How does a binder grip a patch of β-strands lined with greasy side chains? On this target, a JmjC domain-containing protein, the site offers isoleucines and aromatic rings, backbone groups available for hydrogen bonding, and a few charges. Nonpolar surfaces call for a matching shape, while polar groups need new partners when they lose contact with water.

The target sequence is: MVERNLFPAKLMGKNARFGHIWRNVYKKHDYQDAHIHPKSQWSYVIYVDVTSRTAFFNPSIHNIQNHFGCTLPQFPLDYKPNLEPGSIIIFPSFLMHMVNSGNEGTTISGNIYMEYS

The starting binder is a nanobody (VHH): QVQLVESGGGVVQAGGSLRLSCAASGSLSFRLLDAWYRQAPGNVRRLVAAIFRDDDLANYEDSVRGRFTISRDNAENTVSLQMNSLKPEDTAIYYCNVILMNESLPLLEQSWGQGTQVTVSS

Here is the predicted structure of the unmutated complex.
């Protein structure tokens, strides 16, 4: 997801509030299971010194399989962006994702809450 | 958009020192990250050093640890990289990177400098 395509924070009379910022330090075999970030609207990852190994899962894959009886290349199960060190990705907090093993290094993450002022 | 102006690059003999500086203009909000990256010809961009907001811990690439020091001056809205004991392997284009937290779009605003050449001759 590209930052400039994001929904405007004030469109619904809400202001952005940044939550706790945390550091993820990975050893080569470390990974994170599939999860979402509850209660926030946007989450982000900064790939400080590693290449992205984050995979996002298609929330509609069950519907696609139900209607077509198979997976389709046009609607893949996941999205695995290949982002260089120094990159940011911002994504909706409800979007299920995981972090594959294979990199050693640091990412910075946080959640963004949209609240009325 | 925040504009970054890098300075301090140049040609230096091995064992010498340089200080890179990166001044930000048009800044609106809080700085999340200040970093220096470098890229040598034919190679991918790599972290040199980074400072996170309100955190004393700097993150350094292993090859520069103990030789390079990143610092931030919030009053002057600058980030600097002191490079000591320079080696020919440090030859690269150095890029300043700043990430800001904004209350409106873009919520996270990343800016890159245009790059400053550092050349270390043996």
């Amino acid at each position: 997801m590209v930052e400039r395509n994001l929904f405007p924070a004030k469109l619904m009379g809400k202001n952005a509030r940044f939550g706790h910022i945390w550091r993820n330090v990975y050893k080569k075999h470390d990974y994170q299971d599939a999860h979402i970030h509850p209660k926030s609207q946007w989450s982000y990852v900064i790939y400080v010194d590693v290449t992205s190994r984050t995979a996002f899962f298609n929330p509609s894959i069950h519907n696609i399989q139900n209607h077509f009886g198979c997976t389709l290349p046009q609607f893949p199960l996941d999205y695995k962006p290949n982002l260089e060190p120094g990159s940011i990705i911002i994504f909706p907090s409800f979007l299920m994702h995981m972090v594959n093993s294979g990199n050693e290094g640091t990412t910075i993450s946080g959640n963004i809450y949209m609240e009325y002022s | 958009q925040v504009q970054l102006v890098e300075s301090g690059g140049g040609v230096v003999q091995a064992g010498g020192s340089l200080r890179l500086s990166c001044a930000a203009s048009g800044s609106l909000s809080f700085r999340l990250l200040d970093a220096w990256y470098r890229q040598a010809p034919g190679n991918v961009r790599r972290l040199v050093a980074a400072i996170f907001r309100d955190d004393d811990l700097a993150n350094y690439e292993d090859s520069v640890r103990g030789r390079f020091t990143i610092s931030r001056d919030n009053a002057e809205n600058t980030v600097s990289l002191q490079m000591n004991s320079l080696k020919p392997e440090d030859t690269a284009i150095y890029y300043c990177n700043v990430i800001l937290m904004n209350e409106s779009l873009p919520l996270l605003e990343q800016s890159w400098g245009q790059g400053t050449q550092v050349t270390v001759s043996s």

All the structures and binding effects described here are computed, and none is measured. Residues are numbered sequentially along each chain, without an antibody numbering scheme.

At the start, the binder's CDR3 loop lays I99, M101, L105, L107 and L108 across the nonpolar patch. L32 in CDR1 and F52 in CDR2 add further packing, D55 forms a salt bridge with target R23, and framework residues Y37 and R45 hydrogen-bond to the target backbone. Each new design is made from, and compared with, the best so far, called the working design.

So if I introduce D55N and L108G, does binding go down?

Prediction: No, it holds about steady. The binder loses its salt bridge to target R23, and glycine gives up the leucine's packing against target F18, Y44 and I90. The pose shifts, however, bringing binder F30 and L32 onto target F18 and binder L33 onto target I46, which may compensate. Neither swap is kept.

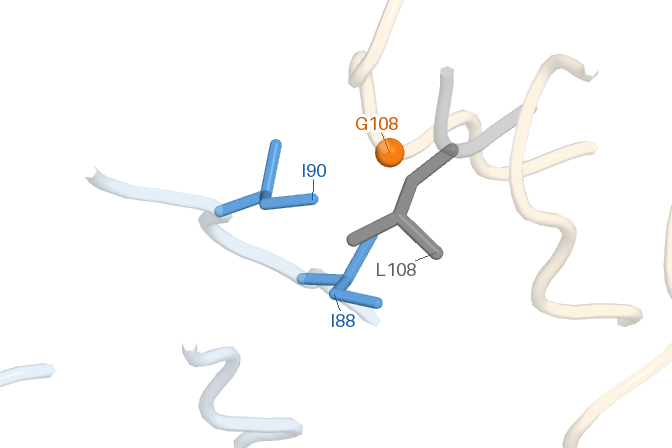
L108G near target I88 and I90, with the old binder laid onto the new pose; in the close-ups, old side chains are gray, new ones orange and target residues blue. Only one of the repeated predictions is pictured each time, with dashes for its possible hydrogen bonds; the text goes by what most predictions agree on, which may be fewer bonds.

In terms of binding, is the design with N97S and L108K an improvement or a regression?

Prediction: A large regression, with no reliable placement on the target. Binder N97 only grazes target G86, whereas binder L108 sits among target F18, Y44 and I90. Burying a lysine's charge there is probably costly, though the two swaps are not tested apart. Both are dropped.

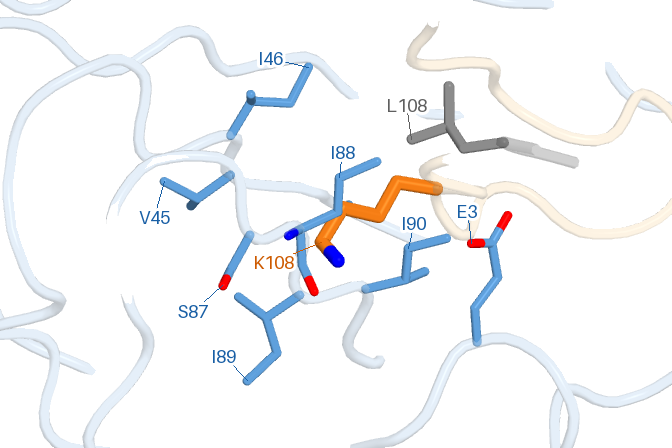
L108K laid onto the earlier design's pose, near target I46, I88 and I90.

Do L32Y and I99V give this binder better affinity than the working design has?

Prediction: No, about equal affinity. The tyrosine rests against target I108, in place of the leucine's contacts with target I21 and I46. The shorter valine loses target I88 and hardly reaches target I46. In the shifted pose, new contacts such as binder M101 with target Y44 may offset the losses. The starting design stays.

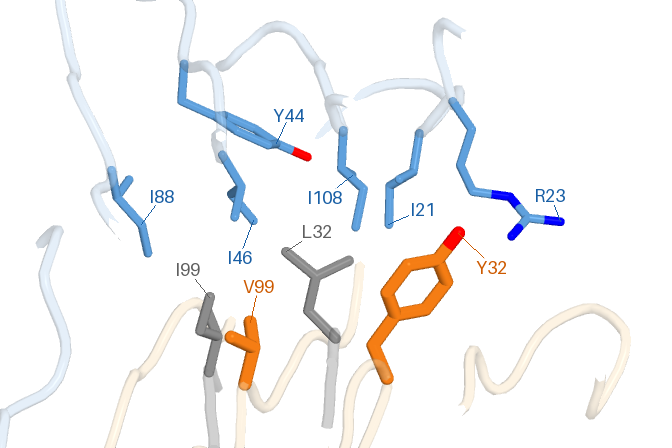
L32Y and I99V with target I21, I46, I88 and I108.

Would R53K likely compromise the binder's hold on the target?

Prediction: Unlikely; the hold probably stays the same. This CDR2 swap preserves the positive charge and turns a glancing contact with target I21 into closer packing. That appears to count for little, and the swap is not adopted here.

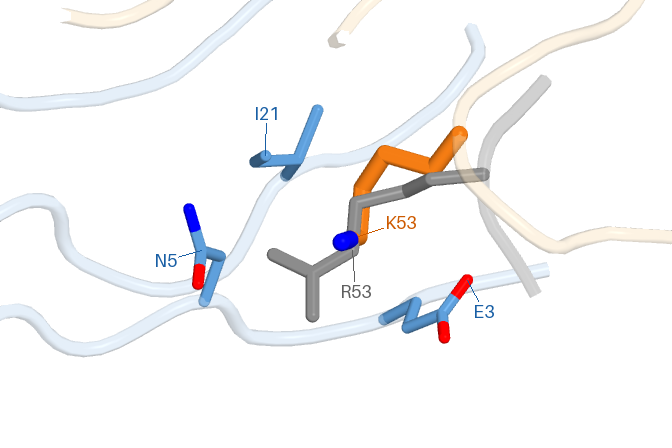
R53K with target E3, N5 and I21.

If we swap in L108I, does the binder hold onto the target any differently?

Prediction: Yes, it holds on better. Isoleucine keeps the contacts with target F18 and Y44 while trading target I90 for I88. Nearby, binder E103, L105 and L107 pick up target F7, L11 and A9, respectively, although binder I99 and Q110 lose their packing with target I88. The side chain is still nonpolar but branches closer to the backbone, which may seat CDR3 more favorably. This becomes the working design.

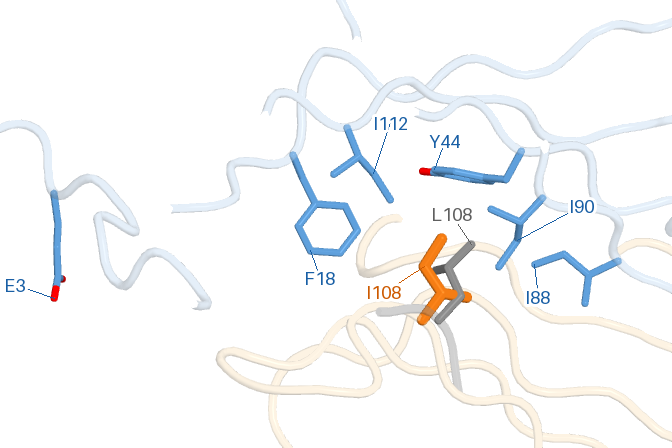
L108I among target F18, Y44, I88 and I90.

So if I introduce R53Q and D55Y, does binding fall?

Prediction: No, it stays roughly level. CDR2 gives up its packing on target I21 and its salt bridge to target R23, and the pose changes so that the tyrosine meets target F7. Aromatic contact may make up for the lost charge pair. The working design is unchanged.

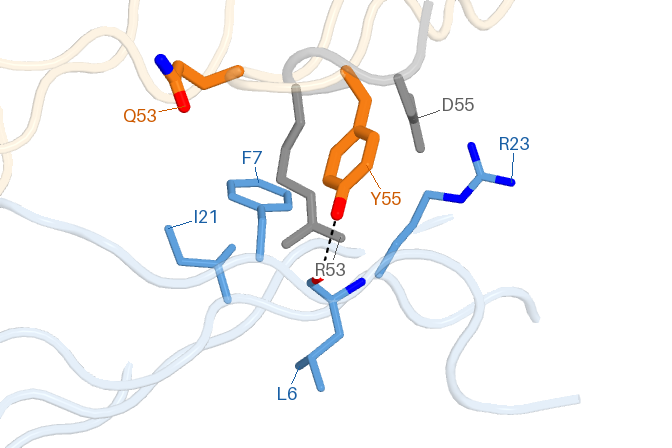
R53Q and D55Y with target L6, F7, I21 and R23.

For binding, is the design with E103S and L107D an improvement or a regression over the working design?

Prediction: A regression. Serine loses the glutamate's contact with target F7. Binder L107 lies against target A9, A16 and F18, but aspartate only skims target N5 and F18 in a shifted pose. A carboxylate seems a poor match for that nonpolar surface, though either swap could contribute. Neither is kept.

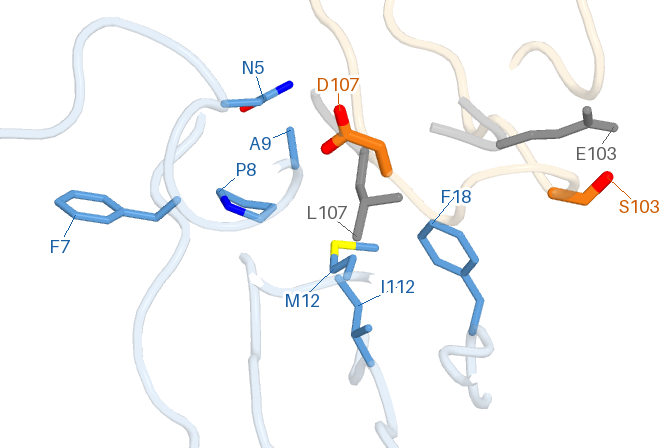
L107D and E103S with target N5, F7, A9 and F18.

Do N59V and I108R give better affinity than the working design has?

Prediction: No, much poorer affinity, and no dependable pose emerges. Binder N59 in CDR2 makes only faint contacts, while binder I108 nestles against target F18, Y44 and I88. As with the earlier lysine, a long, charged side chain at this position is the likelier cause, although N59V may share the blame. Both are discarded.

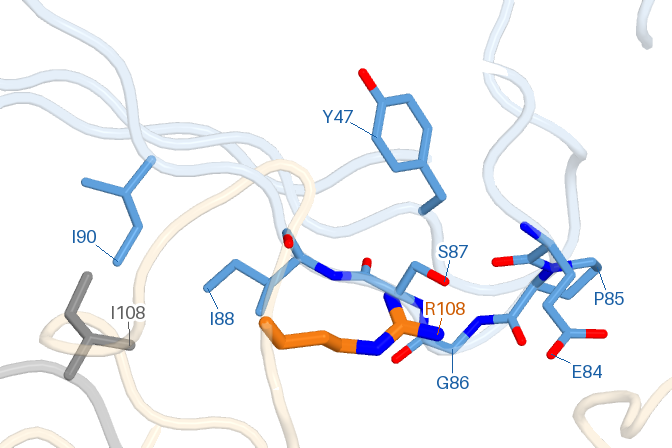
I108R laid onto the earlier design's pose, near target G86, I88 and I90.

Would L32K and S104W likely compromise the binder's hold?

Prediction: Yes, severely, leaving its position on the target uncertain. Lysine puts a charge where leucine meets target I21 and I46, and tryptophan adds bulk where a small CDR3 serine just brushes target A9. Buried charge, crowding or both could be responsible. The working design stands.

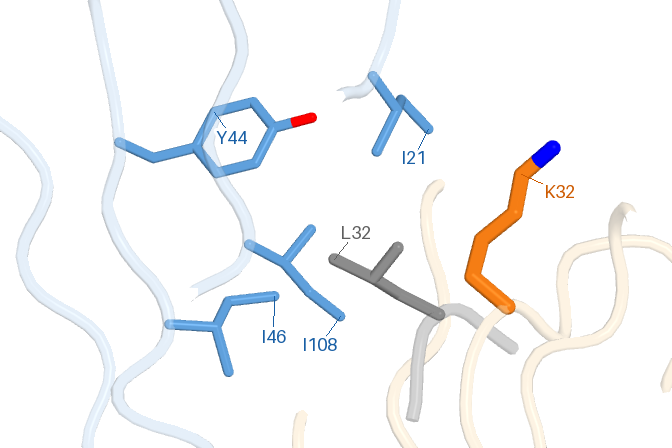
L32K with target I21, Y44, I46 and I108.

If we swap in I99K and L107V, does the binder hold on any differently?

Prediction: Yes, it loses much of its hold. The lysine lies along target I46 and I88 and hydrogen-bonds to the backbone of target G86, but binder Q110 loses its own bond there as the pose moves. Valine retains little of the leucine's packing with target A9, A16 and F18. The new contacts apparently cannot repay these losses and the likely cost of a charge beside isoleucines. Both swaps are dropped.

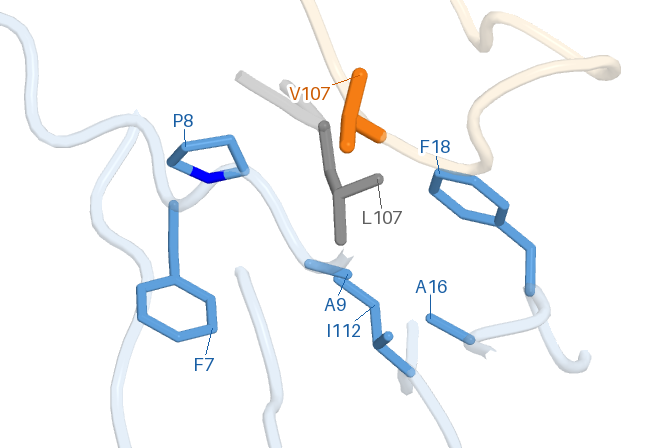
L107V with target F7, A9, A16 and F18.

So if I introduce L105W, does binding go down?

Prediction: No, it holds about steady. The larger ring reaches target W42, whereas leucine touches target L11. As the pose adjusts, binder E103 and L107 lose target F7 and A9, so the exchange looks roughly even. Leucine stays.

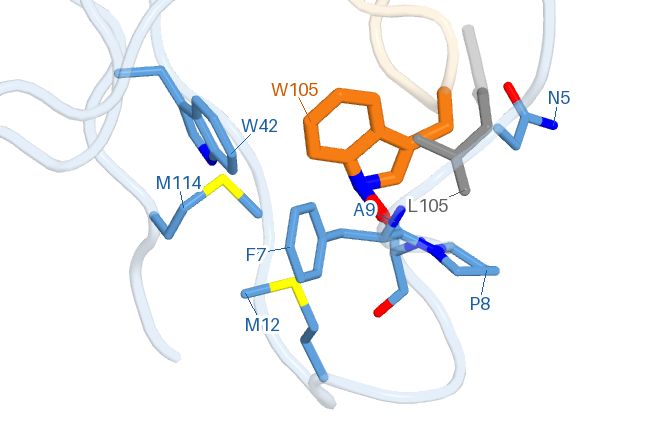
L105W with target F7, A9, W42 and M114.

In terms of binding, is the design with F52N and Q110F an improvement or a regression?

Prediction: A large regression, without a trustworthy pose. Asparagine replaces a ring that covers target I21, R23 and I108, and phenylalanine cannot reproduce the glutamine side chain's hydrogen bond to the backbone of target G86. The two effects cannot be separated, and neither swap is carried forward.

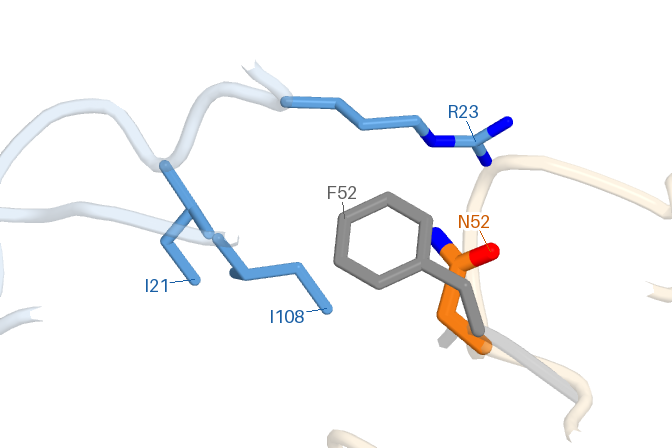
F52N laid onto the earlier design's pose, with target I21, R23 and I108.

Do L105N and I108T give this binder better affinity than the working design has?

Prediction: No, far poorer affinity, with no clear docking position. Both swaps make CDR3 more polar, one facing target L11 and the other facing target F18, Y44 and I88. Threonine branches as isoleucine does, which suggests that branching is not enough when the loop loses this much nonpolar surface. Both are set aside.

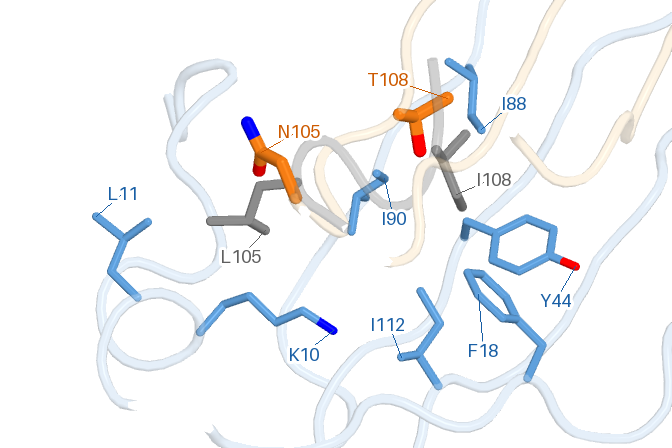
I108T and L105N with target L11, F18, Y44 and I88.

Would R53K and Q110W likely compromise the binder's hold?

Prediction: Unlikely; the hold probably tightens. The glutamine's bond to target G86 gives way to a tryptophan spread across target N5, L6, F7, I88 and I90. In the shifted pose, binder W110 and P106 form backbone-to-backbone hydrogen bonds with target N5 and A9. The lysine only grazes target I21, and R53K alone makes little predicted difference in the starting design, so the tryptophan is the likelier source of the gain. Both swaps enter the working design.

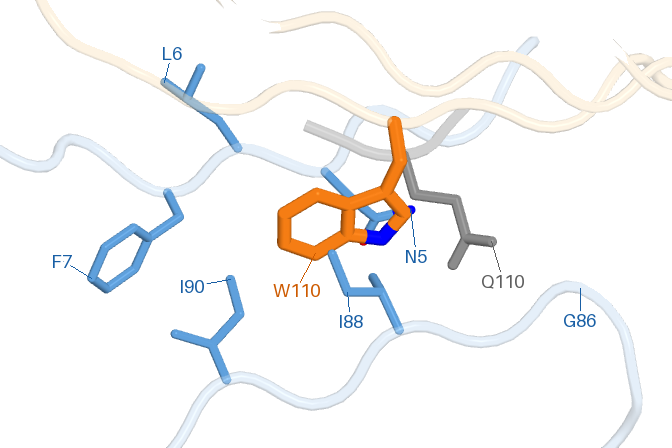
Q110W with target N5, L6, F7, I88 and I90.

If we swap in F52V and N97R, does the binder hold onto the target any differently?

Prediction: Yes, it holds on better. Valine gives up the ring's contacts with target I21 and R23, but keeps target I108 and adds target V48, both nonpolar partners. Arginine is long enough to hydrogen-bond to the backbone of target G86, which asparagine scarcely reaches, and binder I99 regains target I88. Either swap could account for the gain, and both are carried forward.

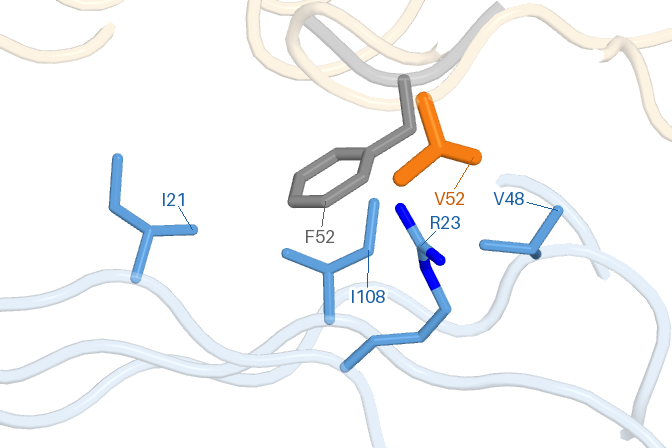
F52V with target I21, R23, V48 and I108.

So if I introduce R97H and W110L, does binding go down?

Prediction: Yes, it drops. Histidine preserves the hydrogen bond to the backbone of target G86. Leucine, however, only skims target G86 and I88 in an altered pose, losing both the tryptophan's broad packing and its backbone bond to target N5. The missing ring is the more plausible cause, though it is not tested alone. Neither swap is kept.

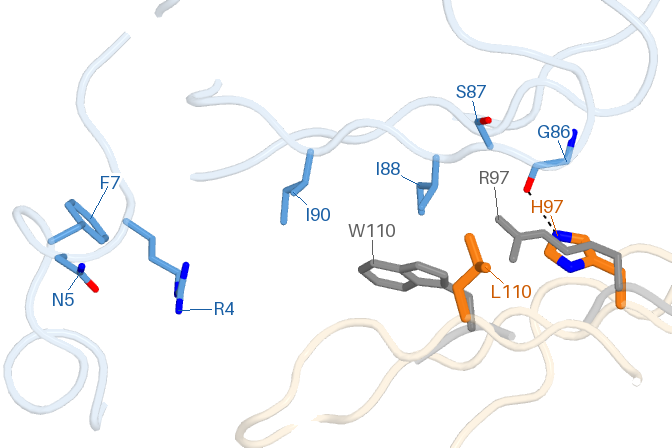
W110L and R97H with target N5, F7, G86, I88 and I90.

For binding, is the design with L32A and M101G an improvement or a regression over the working design?

Prediction: A large regression. Binder L32 fits against target I21, Y44 and I46, where alanine makes only slight contact. Binder M101 covers target F18 and I21, while glycine finds no lasting partner. Trimming both probably leaves this nonpolar patch poorly covered, and glycine may also loosen CDR3. Both are discarded.

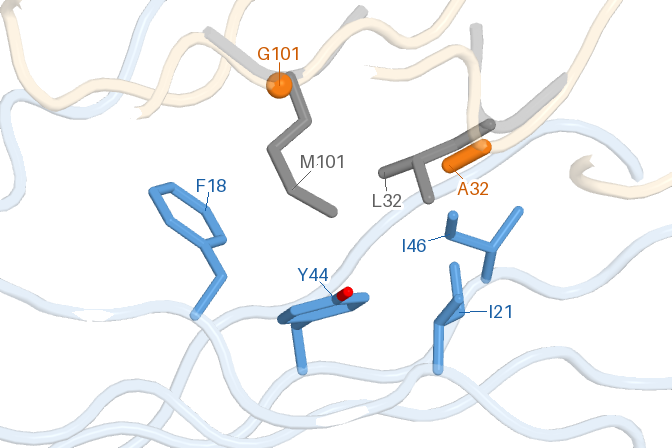
L32A and M101G with target F18, I21, Y44 and I46.

The best design overall carries F52V, R53K, N97R, L108I and Q110W, and is predicted to bind far better than the start, with a confidently modelled interface.

Its sequence is: QVQLVESGGGVVQAGGSLRLSCAASGSLSFRLLDAWYRQAPGNVRRLVAAIVKDDDLANYEDSVRGRFTISRDNAENTVSLQMNSLKPEDTAIYYCRVILMNESLPLIEWSWGQGTQVTVSS

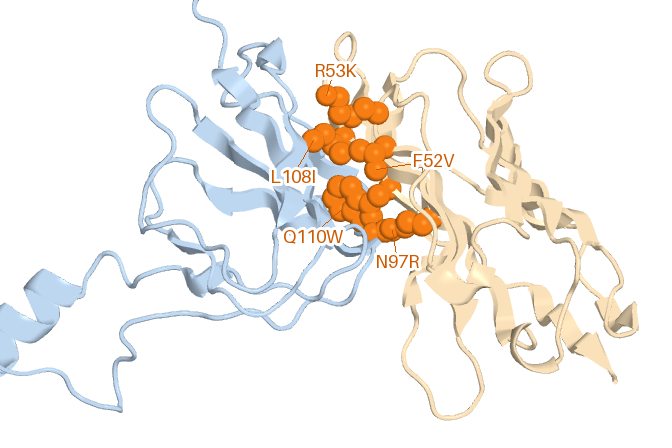
The whole final complex, with the target pale blue, the binder pale orange and the side chains that differ from the start as orange spheres.

What does this target want from a binder?

The predictions favor well-fitted nonpolar coverage, supported by hydrogen bonds to the target backbone. In CDR3, that means isoleucine at binder position 108 against target F18 and Y44, and tryptophan at 110 spanning target N5 to F7, I88 and I90. Binder L32, I99, M101 and L107 supply the surrounding nonpolar contacts. Valine at binder position 52 is favored together with arginine at 97, which joins framework Y37 in bonding to the backbone of target G86.

Binder positions 53 and 55 look more forgiving, since designs without the salt bridge to target R23 fare about as well, and position 105 accepts leucine or tryptophan. The predictions argue against charges at binder positions 32, 99, 107 and 108, against making 105 and 108 polar together, and against shrinking 32 and 101 together or removing the ring at 110. These warnings come from paired swaps, so the overall preference for nonpolar coverage is firmer than the verdict on any single position.